Scientist: The target is UPF0102 protein KC678_05415 from Candidatus Dojkabacteria bacterium: MDTRLQGGVFEYIACKYLQRKGYKLIQKNFYTKVGEIDLIFKDKDLTIFVEVKGLTKSFNNLLETVSKRKKKRLLATIYKWLLVNNKQDTFWRIDFLGIILKENKYIVTHIQNIDMNSI

The starting nanobody, numbered sequentially along its chain, is: QVQLQESGGGLVQAGDSLRLSCAASGRNISEFDMGWFRQAPGKEREFVAASPDDANSADSVKGRFTISRNNAKNTVYLQMNSLKPEDTAVYYCVALGVDLDEDEDENIVYIYWGQGTQVTVSS

This is the structural model for those sequences.
């Protein structure tokens, strides 16, 4: 499976999936010098930072695709976003969306509220 | 199953306007999140715009391209204004269906693509 040709499609799928769940899109693709955030949503007063990953294998590898170093870079990028947007006092969480192409359909696995403190 | 057929592409001059159409058959477009992607030679497909919200457009085309729909004709449109040579690409209509009645942790998404219509913008 050629994940390079489907990169933008995976973000589109993730965005529409989350919108269908009732979340509101705040921002796509926030970059800093140390990292990036794929999608940023809100659910009422909750800010949700979303990492999207296209997977070629089974669900069992989802958590292993987020290395400890990447988790630290993501957190630093989140704190930068919160600072720039004056949202330090708001509730937030990190979600992971794994997207697997099987046959002719996409399977979306949504893991909510990833605990970054147990790195 | 939904079938999508794009039309309205062609060769135009920079600064021109062009309207693409995407006629759907088999199922109603109201069942799907409709959108447009494009692919320039040697590049990945990139997002252009998604219905039902006109504000949902890629930054590179914001203010110039507008998506709209006519449910009675089962058709989605892409109005492209102030065209630039960088807009040269094959434009694809897309229909996305989300099946949320699966497992809580896993949900199925279906994507249906049109065949594409070529837009070439000369300087």
């Amino acid at each position: 499976m050629d994940t390079r040709l489907q990169g933008g499609v995976f973000e589109y799928i993730a965005c529409k999936y989350l919108q269908r769940k009732g979340y509101k899109l705040i921002q796509k693709n926030f970059y800093t010098k140390v990292g990036e955030i794929d999608l940023i949503f809100k659910d009422k007063d909750l800010t949700i930072f979303v990492e999207v990953k296209g997977l070629t294998k089974s669900f069992n590898n989802l958590l292993e695709t987020v290395s400890k170093r990447k988790k630290k870079r993501l957190l630093a990028t989140i704190y930068k976003w919160l600072l720039v947007n004056n949202k330090q006092d708001t509730f937030w969480r990190i979600d992971f969306l794994g997207i697997i192409l099987k046959e002719n359909k996409y399977i979306v696995t949504h893991i909510q509220n990833i605990d970054m403190n147990s790195i | 199953q939904v079938q999508l057929q794009e039309s309205g592409g062609g060769l135009v001059q920079a600064g021109d306007s062009l309207r693409l159409s995407c006629a759907a058959s088999g199922r109603n477009i109201s069942e799907f999140d409709m959108g447009w992607f494009r692919q320039a030679p040697g590049k990945e497909r990139e997002f252009v715009a998604a219905s039902p919200d006109d504000a949902n457009s890629a930054d590179s085309v914001k203010g110039r391209f507008t998506i709209s729909r006519n449910n009675a004709k089962n058709t989605v449109y892409l109005q492209m204004n102030s065209l630039k040579p960088e807009d040269t690409a094959v434009y694809y209509c897309v229909a996305l269906g989300v099946d949320l009645d699966e497992d809580e942790d896993e949900n199925i998404v279906y994507i249906y693509w049109g065949q594409g219509t070529q837009v070439t913008v000369s300087s």

Colleague: All structures and binding outcomes here are computed, not measured.

Scientist: Imagine the binder with only p.Glu106Val, in CDR3. How does its affinity compare?

Colleague: Predicted affinity is far lower. The binder's Glu106 lies against target Ile107, but with valine no reliable complex emerges.

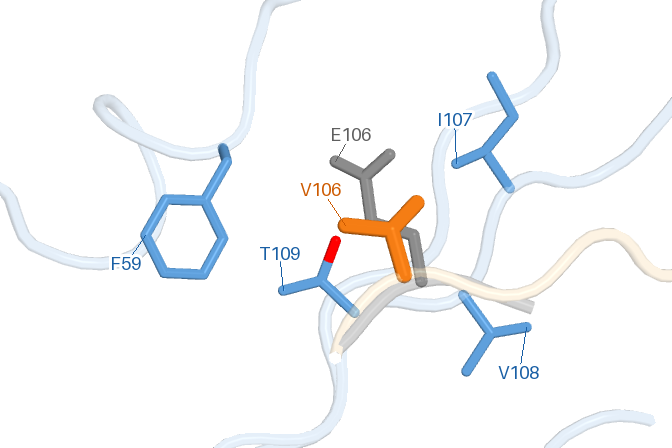
Binder p.Glu106Val near target Ile107 and Thr109, with the old side chain gray, the new orange and target residues blue. Here and below, any dashes link polar atoms that lie close in one sampled model; the description keeps to bonds found in a majority of the models.

Scientist: Would p.Glu106Leu be preferred over the starting design?

Colleague: No, the starting design is predicted to bind far better. Leucine also leaves the pose uncertain. Despite neighbouring target Ile107, this position may prefer a polar side chain.

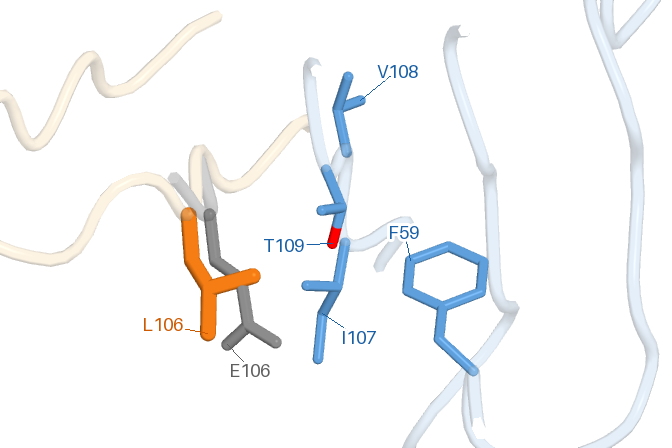
Binder p.Glu106Leu near target Ile107 and Thr109.

Scientist: Does p.Asp33Gly, in CDR1, reduce affinity?

Colleague: Yes, predicted affinity falls sharply. Asp33 makes a backbone hydrogen bond to target Tyr12, touches Lys16 and forms a salt bridge with Arg20. Glycine yields no dependable pose, perhaps through lost side-chain contact and added flexibility.

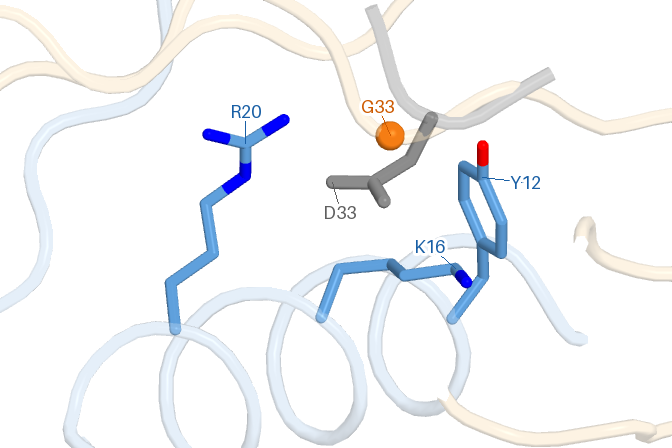
Binder p.Asp33Gly near target Tyr12, Lys16 and Arg20.

Scientist: Does a design with p.Val94Leu, p.Leu96Ile, p.Leu100Phe and p.Val109Thr hold on more tightly?

Colleague: Seemingly not; its predicted grip loosens greatly. The original CDR3 residues cover the target's helical face at Tyr12, Ile13, Lys16, Tyr17 and Arg20, and binder Val109 also pairs backbones with target Tyr106. The new pose is unresolved, and no single replacement can be blamed.

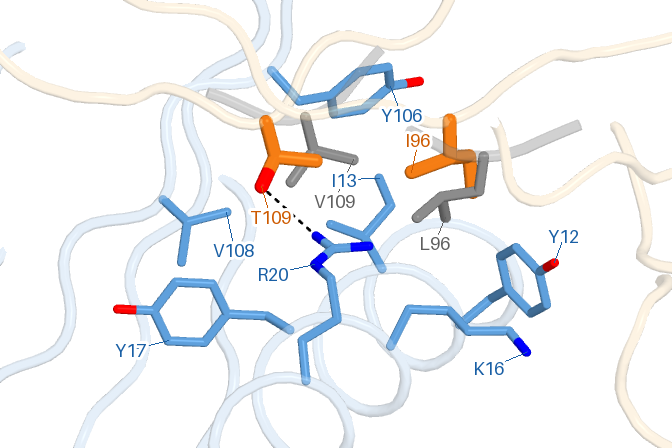
Binder p.Val109Thr and p.Leu96Ile near target Tyr12, Ile13 and Tyr106.

Scientist: Do p.Gly35Tyr, p.Ser51Ile, p.Val94Ile and p.Ile108Val together favour binding or disfavour it?

Colleague: They strongly disfavour it in the prediction. Binder Gly35 and Ser51 graze target Tyr12 and Lys16 respectively, while Val94 meets target Tyr12 and Ile108 meets target Lys105. Added bulk may crowd the helix, but there is no trustworthy pose to confirm that.

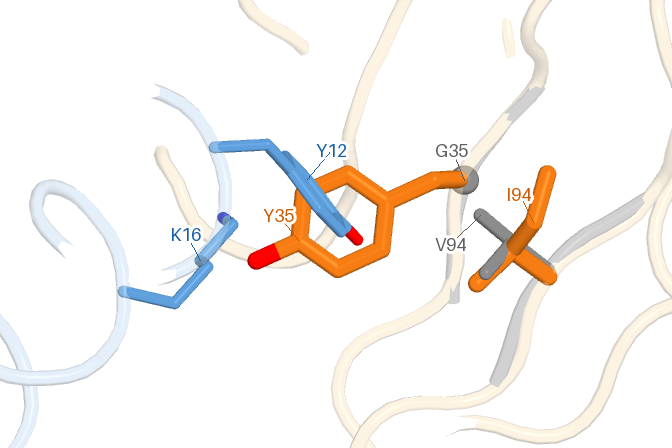
Binder p.Gly35Tyr and p.Val94Ile, laid onto the earlier pose, near target Tyr12 and Lys16.

Scientist: What consequence do p.Gly35Ala and p.Asn107Leu have?

Colleague: Predicted binding becomes much weaker, with no settled pose. Binder Asn107 hydrogen-bonds to target Tyr17 and pairs backbones with Val108. Leucine may fit poorly there, or alanine may crowd target Tyr12.

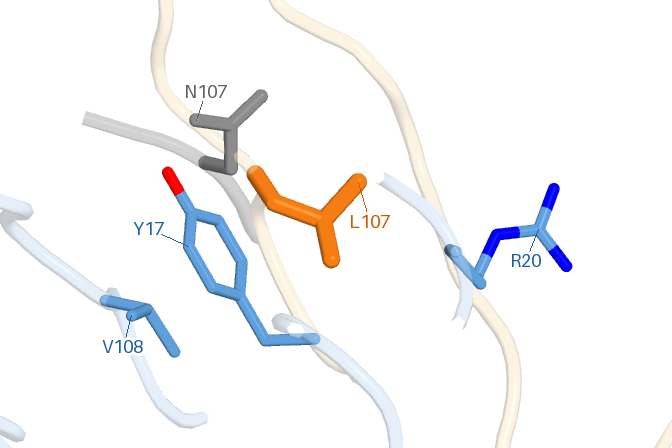
Binder p.Asn107Leu near target Tyr17 and Val108.

Scientist: Imagine only p.Val98Lys, in CDR3. How does affinity compare?

Colleague: Predicted affinity is roughly unchanged. Valine touches target Arg20, whereas lysine finds no lasting partner. Elsewhere, packing on target Tyr17 and Ile107 is lost, and binder Tyr110 gains target Asn104. Valine's contact appears dispensable, and the starting design remains the incumbent.

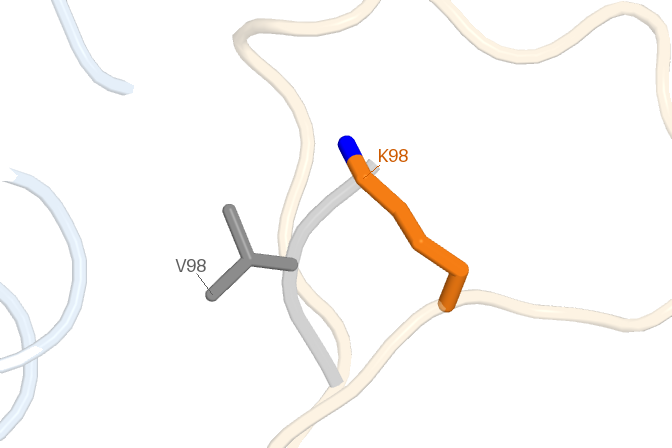
Binder p.Val98Lys, with the old binder laid onto the new pose and no target residue close enough to draw.

Scientist: Would p.Leu96Met with p.Asn107Thr be preferred?

Colleague: No, the incumbent is predicted to bind far better. Binder Leu96 nestles among target Tyr12, Ile13 and Lys16, and Asn107 links to target Tyr17 and Val108. Altering both anchors gives no convincing complex, and either could be responsible.

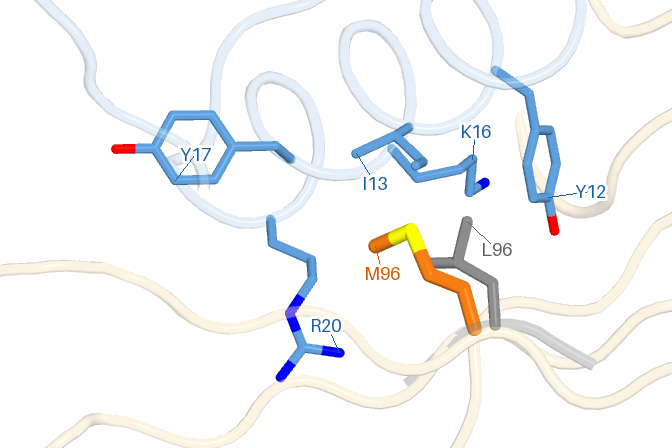
Binder p.Leu96Met near target Tyr12, Ile13 and Lys16.

Scientist: Do p.Val98Trp and p.Ile111Leu, both in CDR3, reduce affinity?

Colleague: No, predicted affinity rises, making this the incumbent. Where valine reaches only target Arg20, tryptophan spans Lys16, Tyr17 and Arg20; a broad ring suits an aromatic neighbour and long basic side chains. Binder Leu111 keeps target Ile13 and Tyr106 and adds Tyr12. Together, the wider packing plausibly outweighs the loss of binder Asp33's salt bridge.

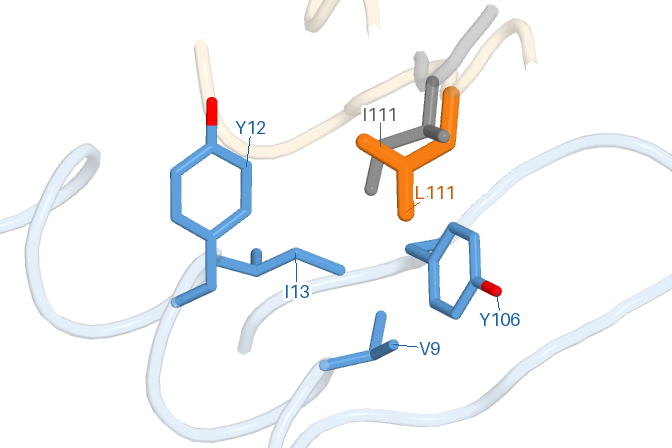
Binder p.Ile111Leu near target Tyr12, Ile13 and Tyr106.

Scientist: Does adding p.Leu96Phe tighten the hold?

Colleague: Seemingly not; the modelled grip is much looser. Phenylalanine keeps target Tyr12 but gives up leucine's contacts with Ile13 and Lys16. Binder Trp98 picks up target Ile13, but binder Asp33 and Val94 lose their contacts. The ring seems to disturb its neighbours in this pose.

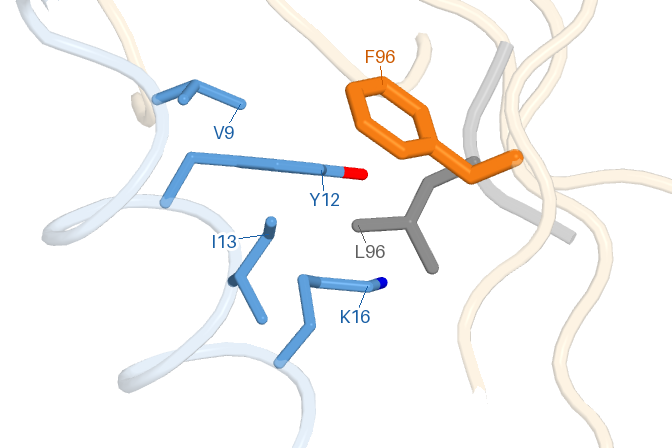
Binder p.Leu96Phe near target Tyr12, Ile13 and Lys16.

Scientist: Do p.Ala50Val and p.Asn56Ser, in CDR2, favour binding?

Colleague: They heavily disfavour predicted binding. Binder Ala50 only brushes target Tyr12 and Lys16, and Asn56 brushes target Gln19 and Leu25. The variant cannot be placed reliably, which such light contacts do not explain.

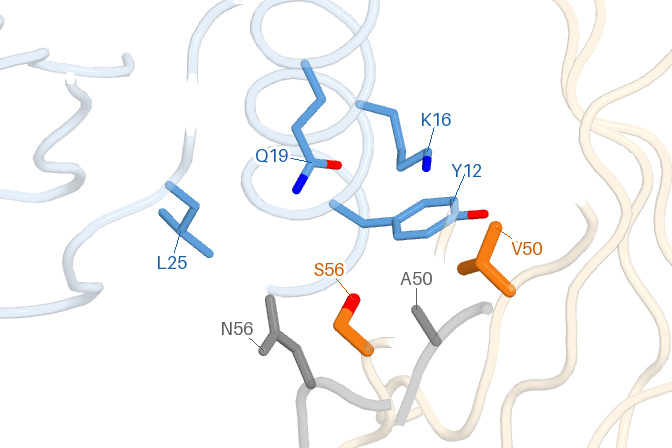
Binder p.Ala50Val and p.Asn56Ser near target Tyr12, Lys16, Gln19 and Leu25.

Scientist: What happens with p.Asp33Gln and p.Ala50Val?

Colleague: Predicted binding becomes weaker. Binder Gln33 keeps target Lys16 but loses the backbone hydrogen bond to Tyr12. Binder Val50 now presses on that tyrosine while Val94 leaves it, so the new contact may simply displace older ones.

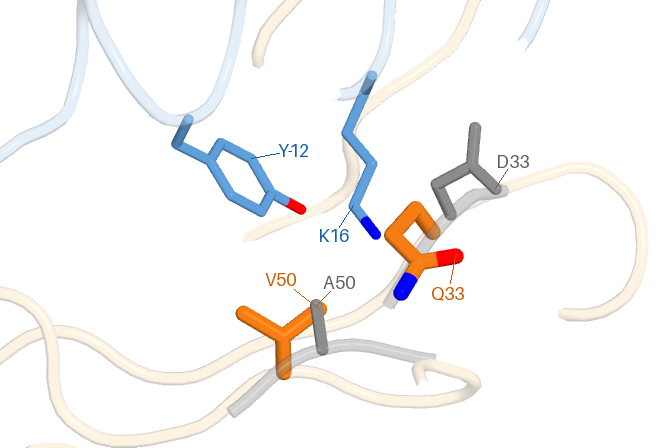
Binder p.Asp33Gln and p.Ala50Val near target Tyr12 and Lys16.

Scientist: Imagine the incumbent with p.Asp33Glu and p.Trp98Phe. How does affinity compare?

Colleague: Predicted affinity is comparable, so the incumbent stays. Binder Phe98 covers target Lys16, Tyr17 and Arg20 like tryptophan, suggesting either ring serves. Binder Glu33 only skims target Tyr12 and Lys16, and Leu96 loses target Ile13, at little apparent net cost.

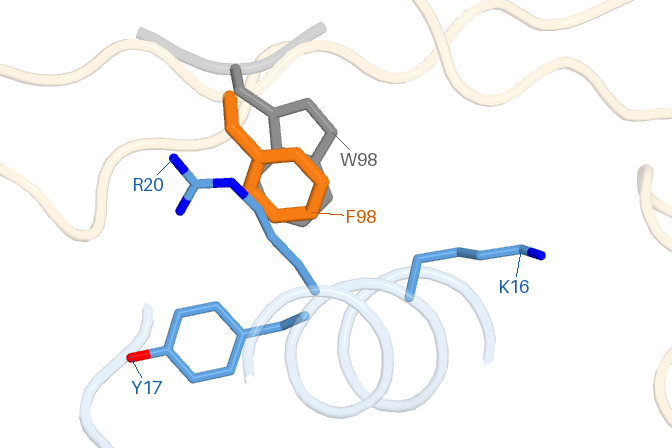
Binder p.Trp98Phe near target Lys16, Tyr17 and Arg20.

Scientist: Would p.Asn107Ala be preferred?

Colleague: Yes, it is predicted to bind better and becomes the incumbent. Alanine gives up asparagine's packing and side-chain hydrogen bond at target Val108, but keeps the backbone pairing and the Tyr17 contact. Binder Asp105 gains a salt bridge with target Lys21, plus packing and backbone pairing with His110. A smaller side chain may let CDR3 settle along the target strand.

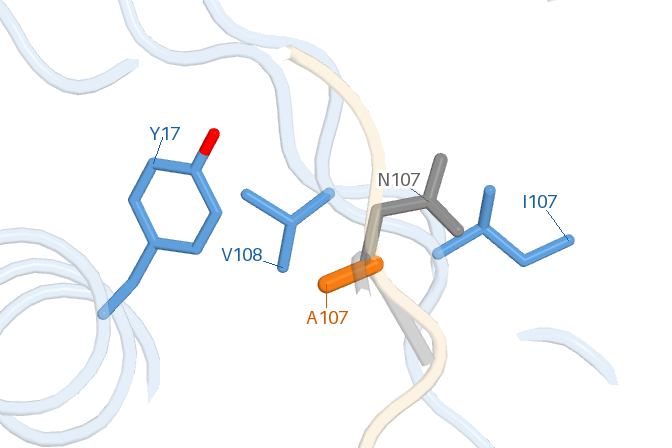
Binder p.Asn107Ala near target Tyr17 and Val108.

Scientist: Do p.Glu31Asp, p.Ser57Tyr, p.Leu96Phe and p.Glu106Arg together reduce affinity?

Colleague: No, predicted affinity increases, and this becomes the incumbent. Binder Arg106 hydrogen-bonds to target Thr109, which glutamate merely touches. Binder positions 31 in CDR1 and 57 in CDR2 make no persistent contact before or after, and Phe96 again keeps only target Tyr12.

The pose shifts: binder Asp33 packs against and hydrogen-bonds to target Tyr12, framework Phe37 and Phe47 leave that tyrosine, and Phe47 meets target Gly8. Binder Val109 loses target Ile13. The shift may accommodate Phe96, costly on its own earlier, but no replacement earns individual credit.

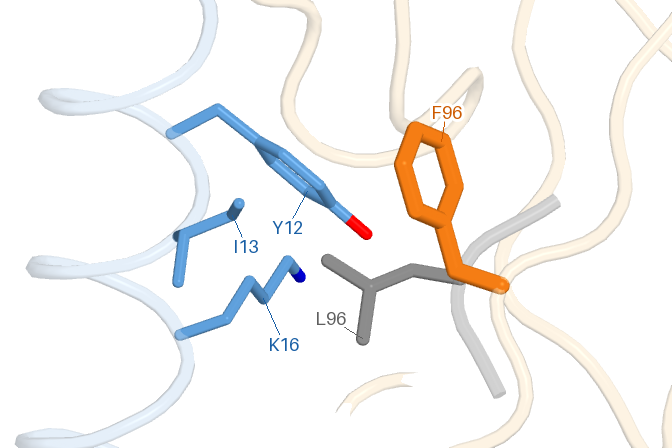
Binder p.Leu96Phe near target Tyr12, Ile13 and Lys16.

Scientist: Do p.Asp33Lys, p.Glu102Ser, p.Arg106Gly and p.Leu111Ala tighten the hold?

Colleague: Seemingly not; the predicted grip loosens. Binder Lys33 loses the hydrogen bond to target Tyr12, and Ser102 the backbone bond to target Lys21. Binder Gly106 trades target Thr109 for a backbone bond to Tyr17. Binder Ala111 still pairs with target Asn104 and touches Tyr106, but no longer packs on Asn104. The pose moves again, and new framework contacts apparently fail to compensate.

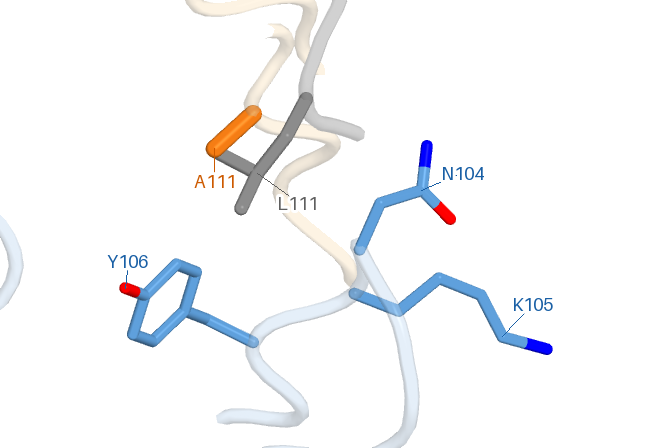
Binder p.Leu111Ala near target Asn104, Lys105 and Tyr106.

Scientist: Which design is best overall?

Colleague: The incumbent, carrying p.Glu31Asp, p.Ser57Tyr, p.Leu96Phe, p.Val98Trp, p.Glu106Arg, p.Asn107Ala and p.Ile111Leu. It is predicted to bind far better than the start, with a confidently modelled interface: QVQLQESGGGLVQAGDSLRLSCAASGRNISDFDMGWFRQAPGKEREFVAASPDDANYADSVKGRFTISRNNAKNTVYLQMNSLKPEDTAVYYCVAFGWDLDEDEDRAIVYLYWGQGTQVTVSS

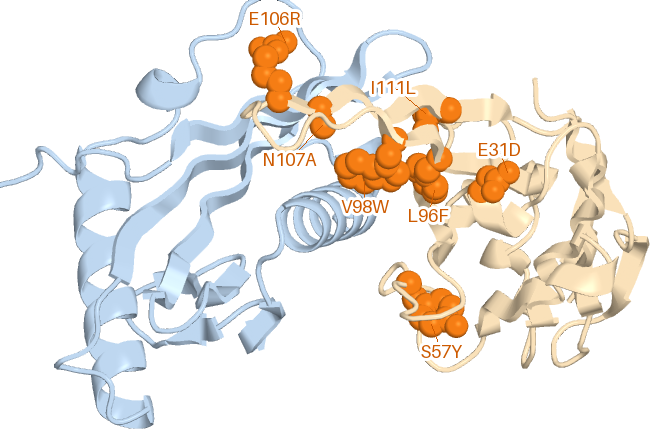
The final complex, with the target pale blue, the binder pale orange and side chains differing from the start as orange spheres.

Scientist: What does this target want from a binder?

Colleague: The predictions favour covering its helix while pairing with its strand. On the helix, they favour an aromatic residue at binder position 98 over target Lys16, Tyr17 and Arg20, with Leu100 alongside. Binder Asp33, Ala50, Asn56 and a hydrophobic residue at 96 surround target Tyr12.

Along the strand, binder positions 105, 107, 109 and 111 pair backbones with target His110, Val108, Tyr106 and Asn104. The favoured side chains are an acid at 105 for target Lys21, a long polar residue at 106, a small one at 107, and aliphatic ones at 109 and 111.

The predictions argue against valine or leucine at binder position 106, glycine at 33, and phenylalanine at 96 without accompanying changes. Added bulk at 35 or 50 also looks risky, though that evidence comes only from combined replacements.